Biochemist: A phenylalanine on a helix stands out at this site on the target, a phospholipase D family protein from Betaproteobacteria. The binder is a nanobody, and numbering is sequential along each chain.

Target: PDGGAEALVLKAIGAARSSMRVAAYSFTSPPVTRALLAAKRRGVNVAVVVDDKGNRAKSSKQALNLLVNAGIPTRTIDAYAIHHDKYLVIDAEHVETGSFNYSASAASRNSENVIVVWNNPQLASRYLTHWQSRFDQGTPYR

Starting binder: QVQLVESGGGLVQVGGSLRLSCVVSGSVSDIIIQGWYRQAPGKRREMVADILKNDITVYAGSVKGRFTISRDNAKKTSYLQMNNVKPEDTGVYYCRLWSLNTYWGQGTQVTVSS

Structural biologist: That residue is the target's F135. All the structures and outcomes here are computed rather than measured.

Biochemist: The first mutant has D to Y at position 30, in the binder's CDR1, where aspartate rests against the target's N45. How does that alter the interaction?

Structural biologist: The predicted interaction is enhanced, so Y30 is carried forward. It keeps N45, lies against the target's S18 and hydrogen-bonds to that residue's backbone. The longer, aromatic side chain probably reaches surface that aspartate cannot.

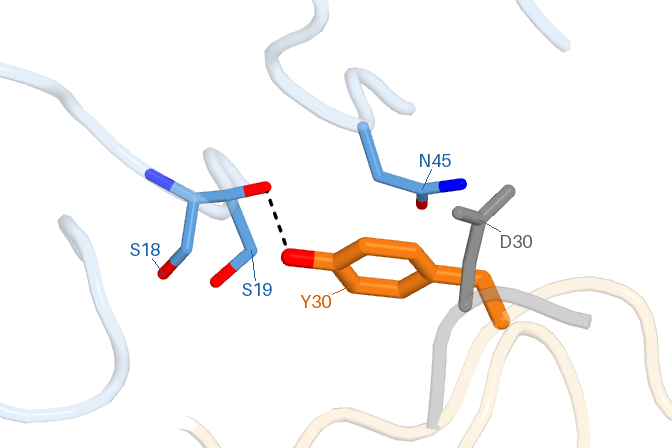
D to Y at position 30, with the old side chain gray, the new one orange, and target residues S18, S19 and N45 blue. In every panel, a dashed line is a polar contact in that particular model; the text goes by what most predictions agree on, which may be fewer bonds.

Biochemist: In CDR2, N54 hydrogen-bonds to the target's E93. How would N to S at position 54 change engagement?

Structural biologist: It strengthens modelled engagement, and S54 stays. The bond persists, so the contacts don't explain the gain, though a compact hydroxyl may suit the carboxylate better.

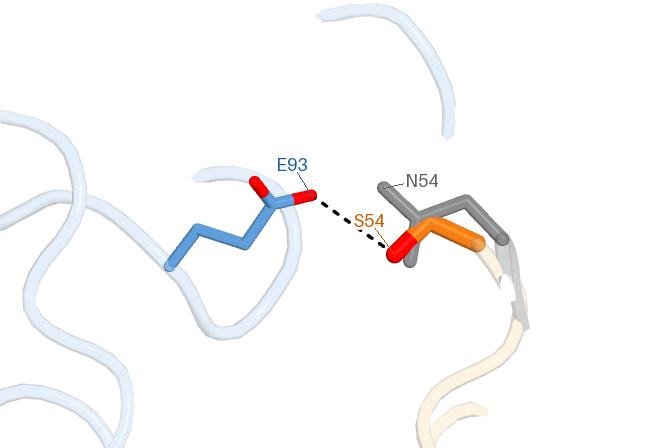
N to S at position 54, beside target E93.

Biochemist: Next come L to Y at position 52 and W to I at position 98. L52 touches the target's A92 and E93, while W98, in CDR3, lies on its L128 and T129 and hydrogen-bonds to its Q132. Is binding more thermodynamically favourable?

Structural biologist: Predicted favourability drops sharply, and no reliable pose emerges. Tyrosine may crowd its site, and isoleucine lacks the indole's breadth and hydrogen-bond donor, but I can't separate the two effects.

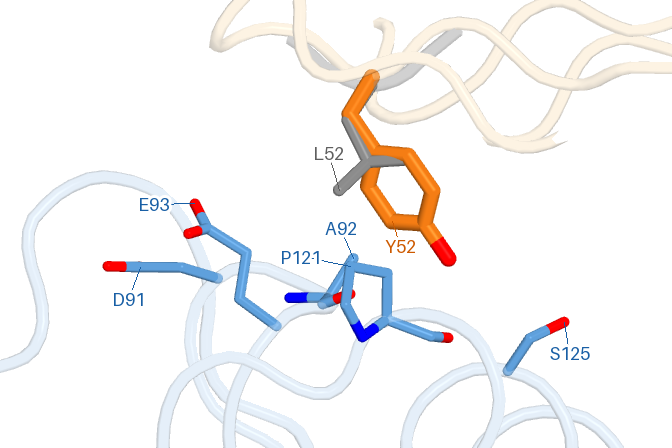
L to Y at position 52, overlaid on the earlier pose near target A92, E93 and P121.

Biochemist: The binder's S99 only grazes the target's R21 and Q132. Tighter or looser after S to I at position 99?

Structural biologist: Far looser, in the prediction, with no dependable placement. Such light contacts don't explain that; a branched side chain might distort CDR3.

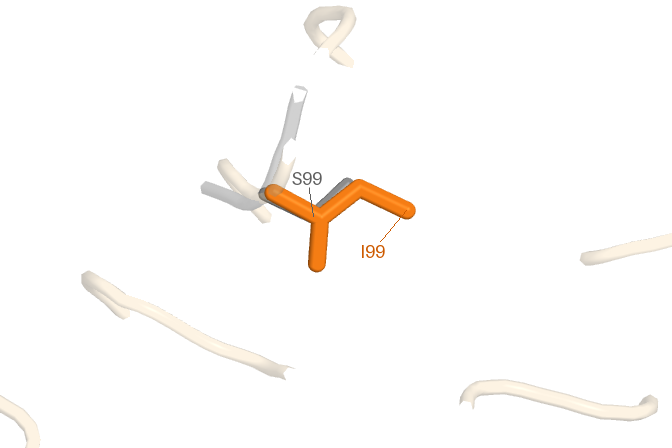
S to I at position 99, with no target residue near enough to draw.

Biochemist: What does S to G at position 54 do to the interaction, given serine's hydrogen bond to the target's E93?

Structural biologist: The computed interaction is greatly diminished, and the pose becomes uncertain. Asparagine and serine can both donate a side-chain hydrogen bond, whereas glycine cannot and may also make the loop too flexible.

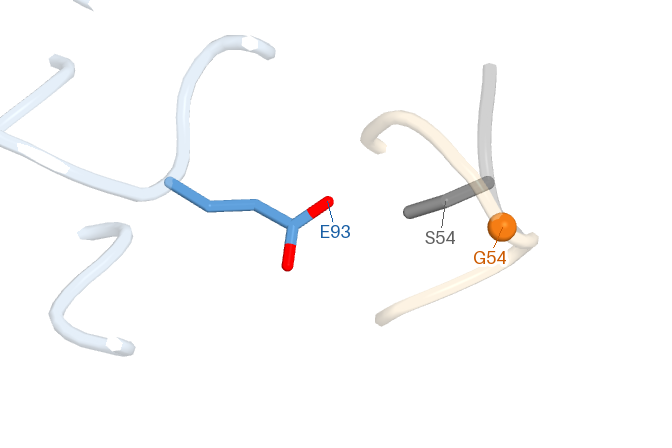
S to G at position 54, overlaid on the earlier pose beside target E93.

Biochemist: The binder's V58 sits against the target's P121 and Q122. How does engagement respond to V to Y at position 58?

Structural biologist: It is expected to weaken severely, and the binder finds no convincing position. A ring is probably too bulky against that helix.

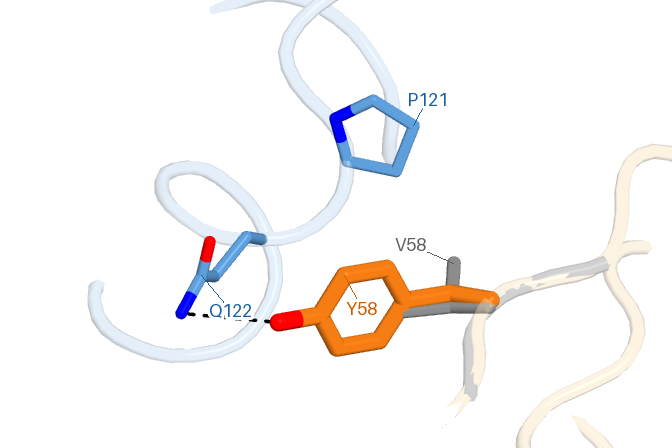
V to Y at position 58, near target P121 and Q122.

Biochemist: In CDR3, L100 nestles against the target's P73 and F135, and its backbone hydrogen-bonds to Q132. How does L to V at position 100 affect the favourability of binding?

Structural biologist: It goes down steeply in the model, leaving no trustworthy pose. Valine is hydrophobic too, but probably too short to span the proline and phenylalanine.

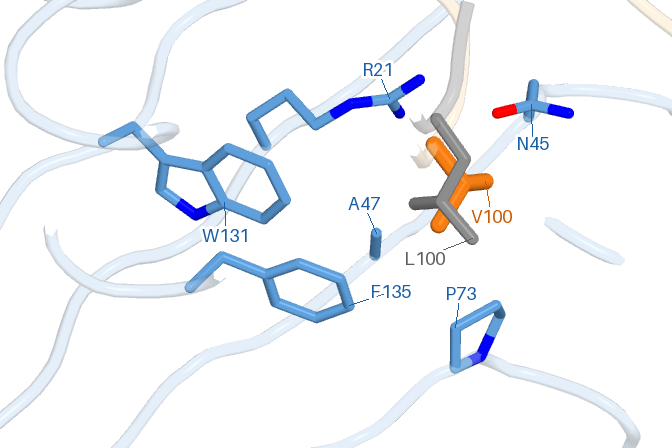
L to V at position 100, with target residues including P73, W131 and F135.

Biochemist: Now take D to W at position 50 with T to S at position 102. The old residues just brush the target's S125 and Q132, respectively. Tighter or looser?

Structural biologist: Predicted binding is looser, so neither is kept. W50 presses on S125 and S102 on Q132, yet the closer contact brings no net benefit, for reasons the contacts don't reveal.

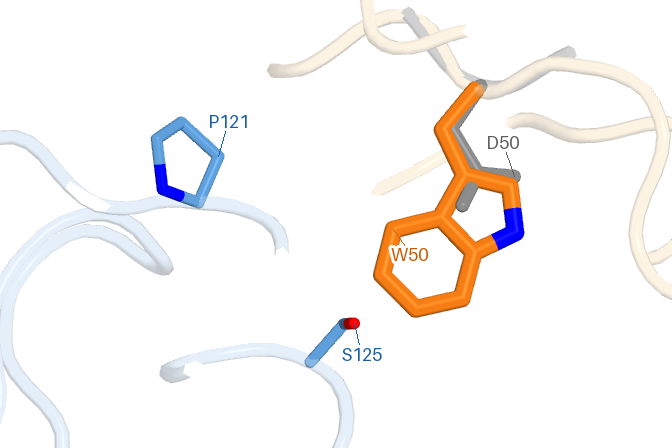
D to W at position 50, near target P121 and S125.

Biochemist: What about K to R at position 53 with N to Y at position 101? K53 hardly meets the target's S18, and N101 hardly meets its Q132.

Structural biologist: The modelled interaction is enhanced, and both join the best design so far. R53 remains peripheral, while Y101 hydrogen-bonds to the target's R75, and the binder's S99 gains a backbone bond to R21. Tyrosine's reach plausibly helps, though neither mutation appears alone.

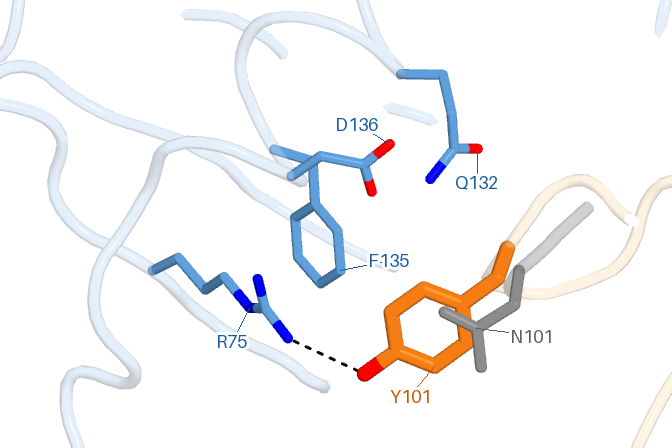
N to Y at position 101, with target R75, Q132, F135 and D136.

Biochemist: In CDR1, I33 leans on the target's A92. How would I to M at position 33 change engagement?

Structural biologist: It weakens predicted engagement. Methionine leaves A92 and only skims the target's S125 and L128, while the binder's W98 loses its bond to Q132. Isoleucine's branched shape may brace this region.

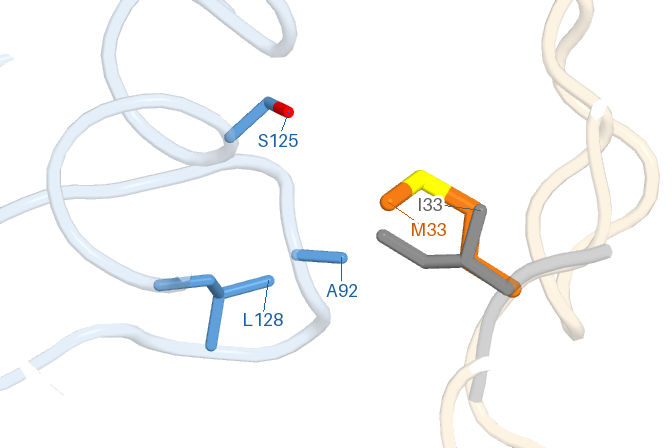
I to M at position 33, near target A92, S125 and L128.

Biochemist: The next mutant pairs I to M at position 32 with L to I at position 52. I32 contacts the target's L128, and L52 its A92 and E93. What happens to the favourability of binding?

Structural biologist: Computed favourability goes up, and both are retained. M32 keeps L128 and adds the target's S19, which the binder's Y30 now touches too. I52 keeps A92 and trades E93 for P121. Reshaped hydrophobic side chains seem to fit better, though the credit can't be divided.

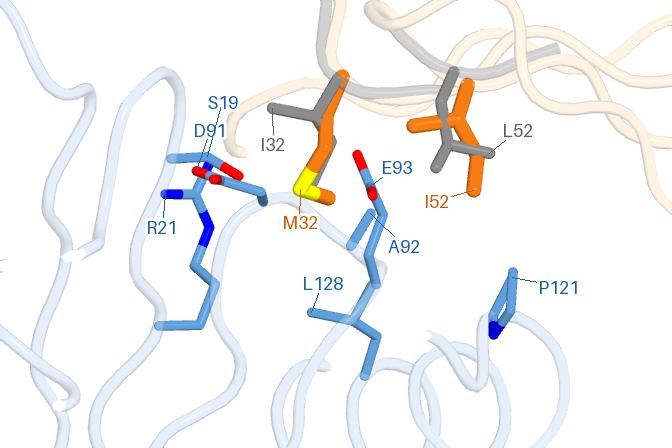
I to M at position 32 and L to I at position 52, with target residues including S19, A92, P121 and L128.

Biochemist: Tighter or looser with L to A at position 100, where leucine meets the target's P73, F135 and Q132?

Structural biologist: Much looser by prediction, without a credible pose. As with valine, a shortened side chain probably leaves the hydrophobic patch unfilled.

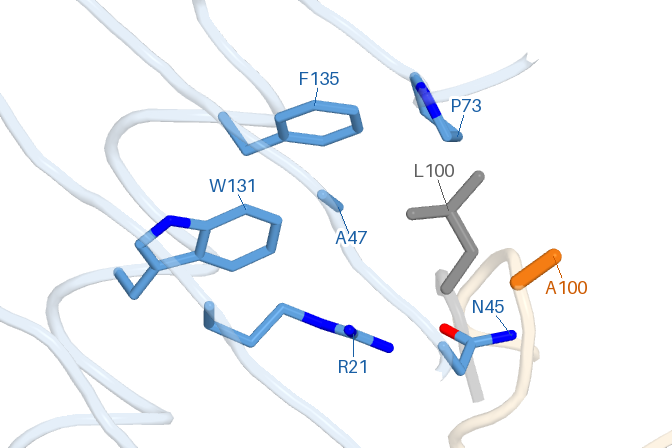
L to A at position 100, with target residues including P73, W131 and F135.

Biochemist: Consider I to K at position 56 with W to Q at position 98. I56 rests on the target's E93, and W98 covers L128 and T129 while bonding to Q132. How is the interaction altered?

Structural biologist: It is diminished in the model. K56 forms a salt bridge with E93 and hydrogen-bonds to the target's N119. Q98 still bonds to Q132 but loses L128 and T129. Elsewhere, the binder's M32 gains R21, and its I52 swaps P121 for E93. The new polar contacts may not repay the lost hydrophobic packing, but neither mutation is isolated.

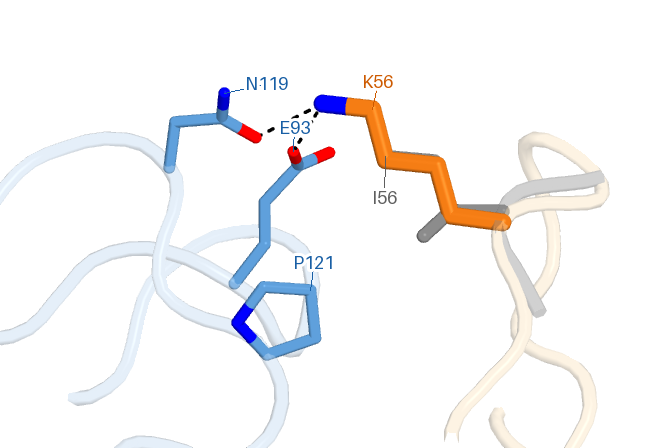
I to K at position 56, near target E93, N119 and P121.

Biochemist: The binder's Y30 now hydrogen-bonds to the target's S18 and lies against S18, S19 and N45. What does Y to D at position 30 do to engagement?

Structural biologist: Predicted engagement weakens drastically, with no well-defined pose. Aspartate serves in the starting binder, so this design may have come to depend on the ring.

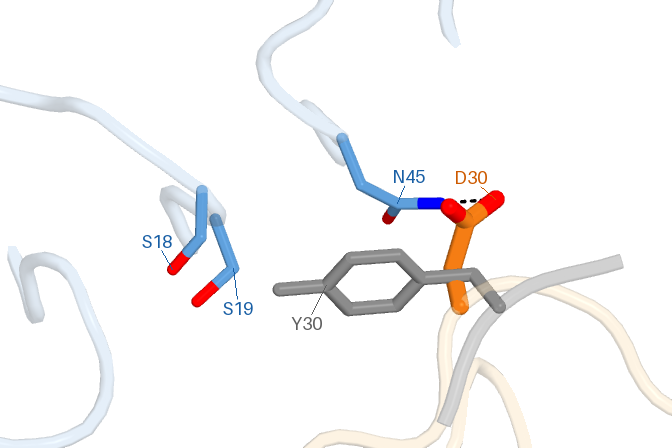
Y to D at position 30, near target S18, S19 and N45.

Biochemist: And the favourability of binding after L to V at position 100 with T to L at position 102? L100 meets the target's P73, F135 and Q132, while T102 scarcely reaches Q132.

Structural biologist: It is expected to go down, though a pose survives. V100 keeps F135 and the backbone bond but loses P73, again suggesting insufficient reach. L102 settles against Q132 and might cushion the loss, but the background also differs from the earlier valine mutant.

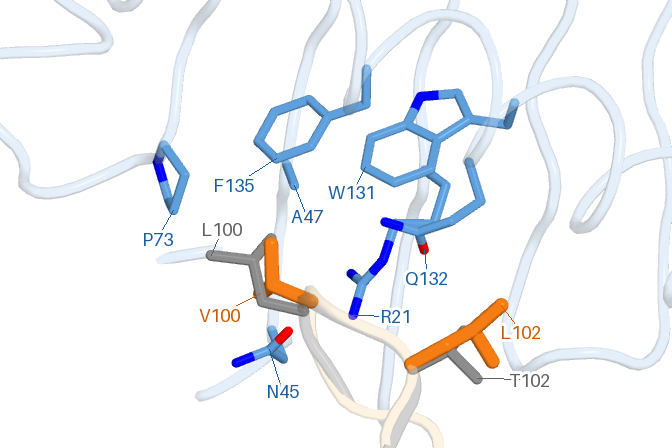
L to V at position 100 and T to L at position 102, with target residues including P73, Q132 and F135.

Biochemist: Which design is best overall?

Structural biologist: The one carrying Y30, M32, I52, R53, S54 and Y101. It has a confidently modelled interface and is predicted to bind far better than the starting nanobody.

Final binder: QVQLVESGGGLVQVGGSLRLSCVVSGSVSYIMIQGWYRQAPGKRREMVADIIRSDITVYAGSVKGRFTISRDNAKKTSYLQMNNVKPEDTGVYYCRLWSLYTYWGQGTQVTVSS

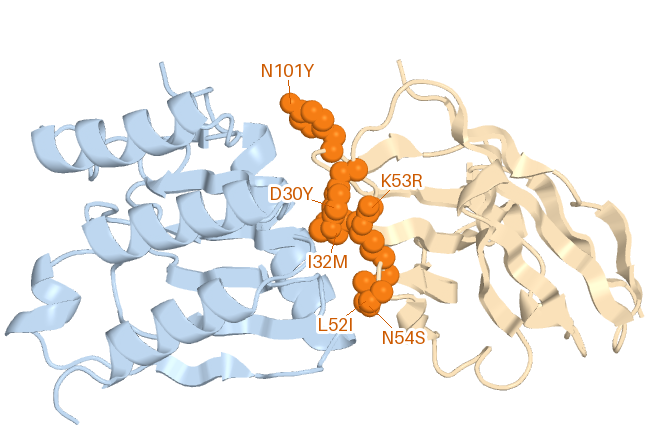
The final complex, with the target pale blue, the binder pale orange and the changed side chains as orange spheres.

Biochemist: So what does this target want from a binder?

Structural biologist: The predictions favor leucine at binder position 100, spanning the target's P73 and F135, tyrosine at 30 against S18, and a small hydrogen-bond donor at 54 for E93. They like compact, branched hydrophobes at 33, 52 and 58, along A92, P121 and Q122. Paired mutations more tentatively support tryptophan at 98 and methionine at 32 over L128, isoleucine at 56 against E93, and tyrosine at 101 reaching R75.

They argue against shortening 100, aspartate at 30, methionine at 33, glycine at 54 and added bulk at 58 or 99. A new contact, even a salt bridge, does not guarantee better predicted binding.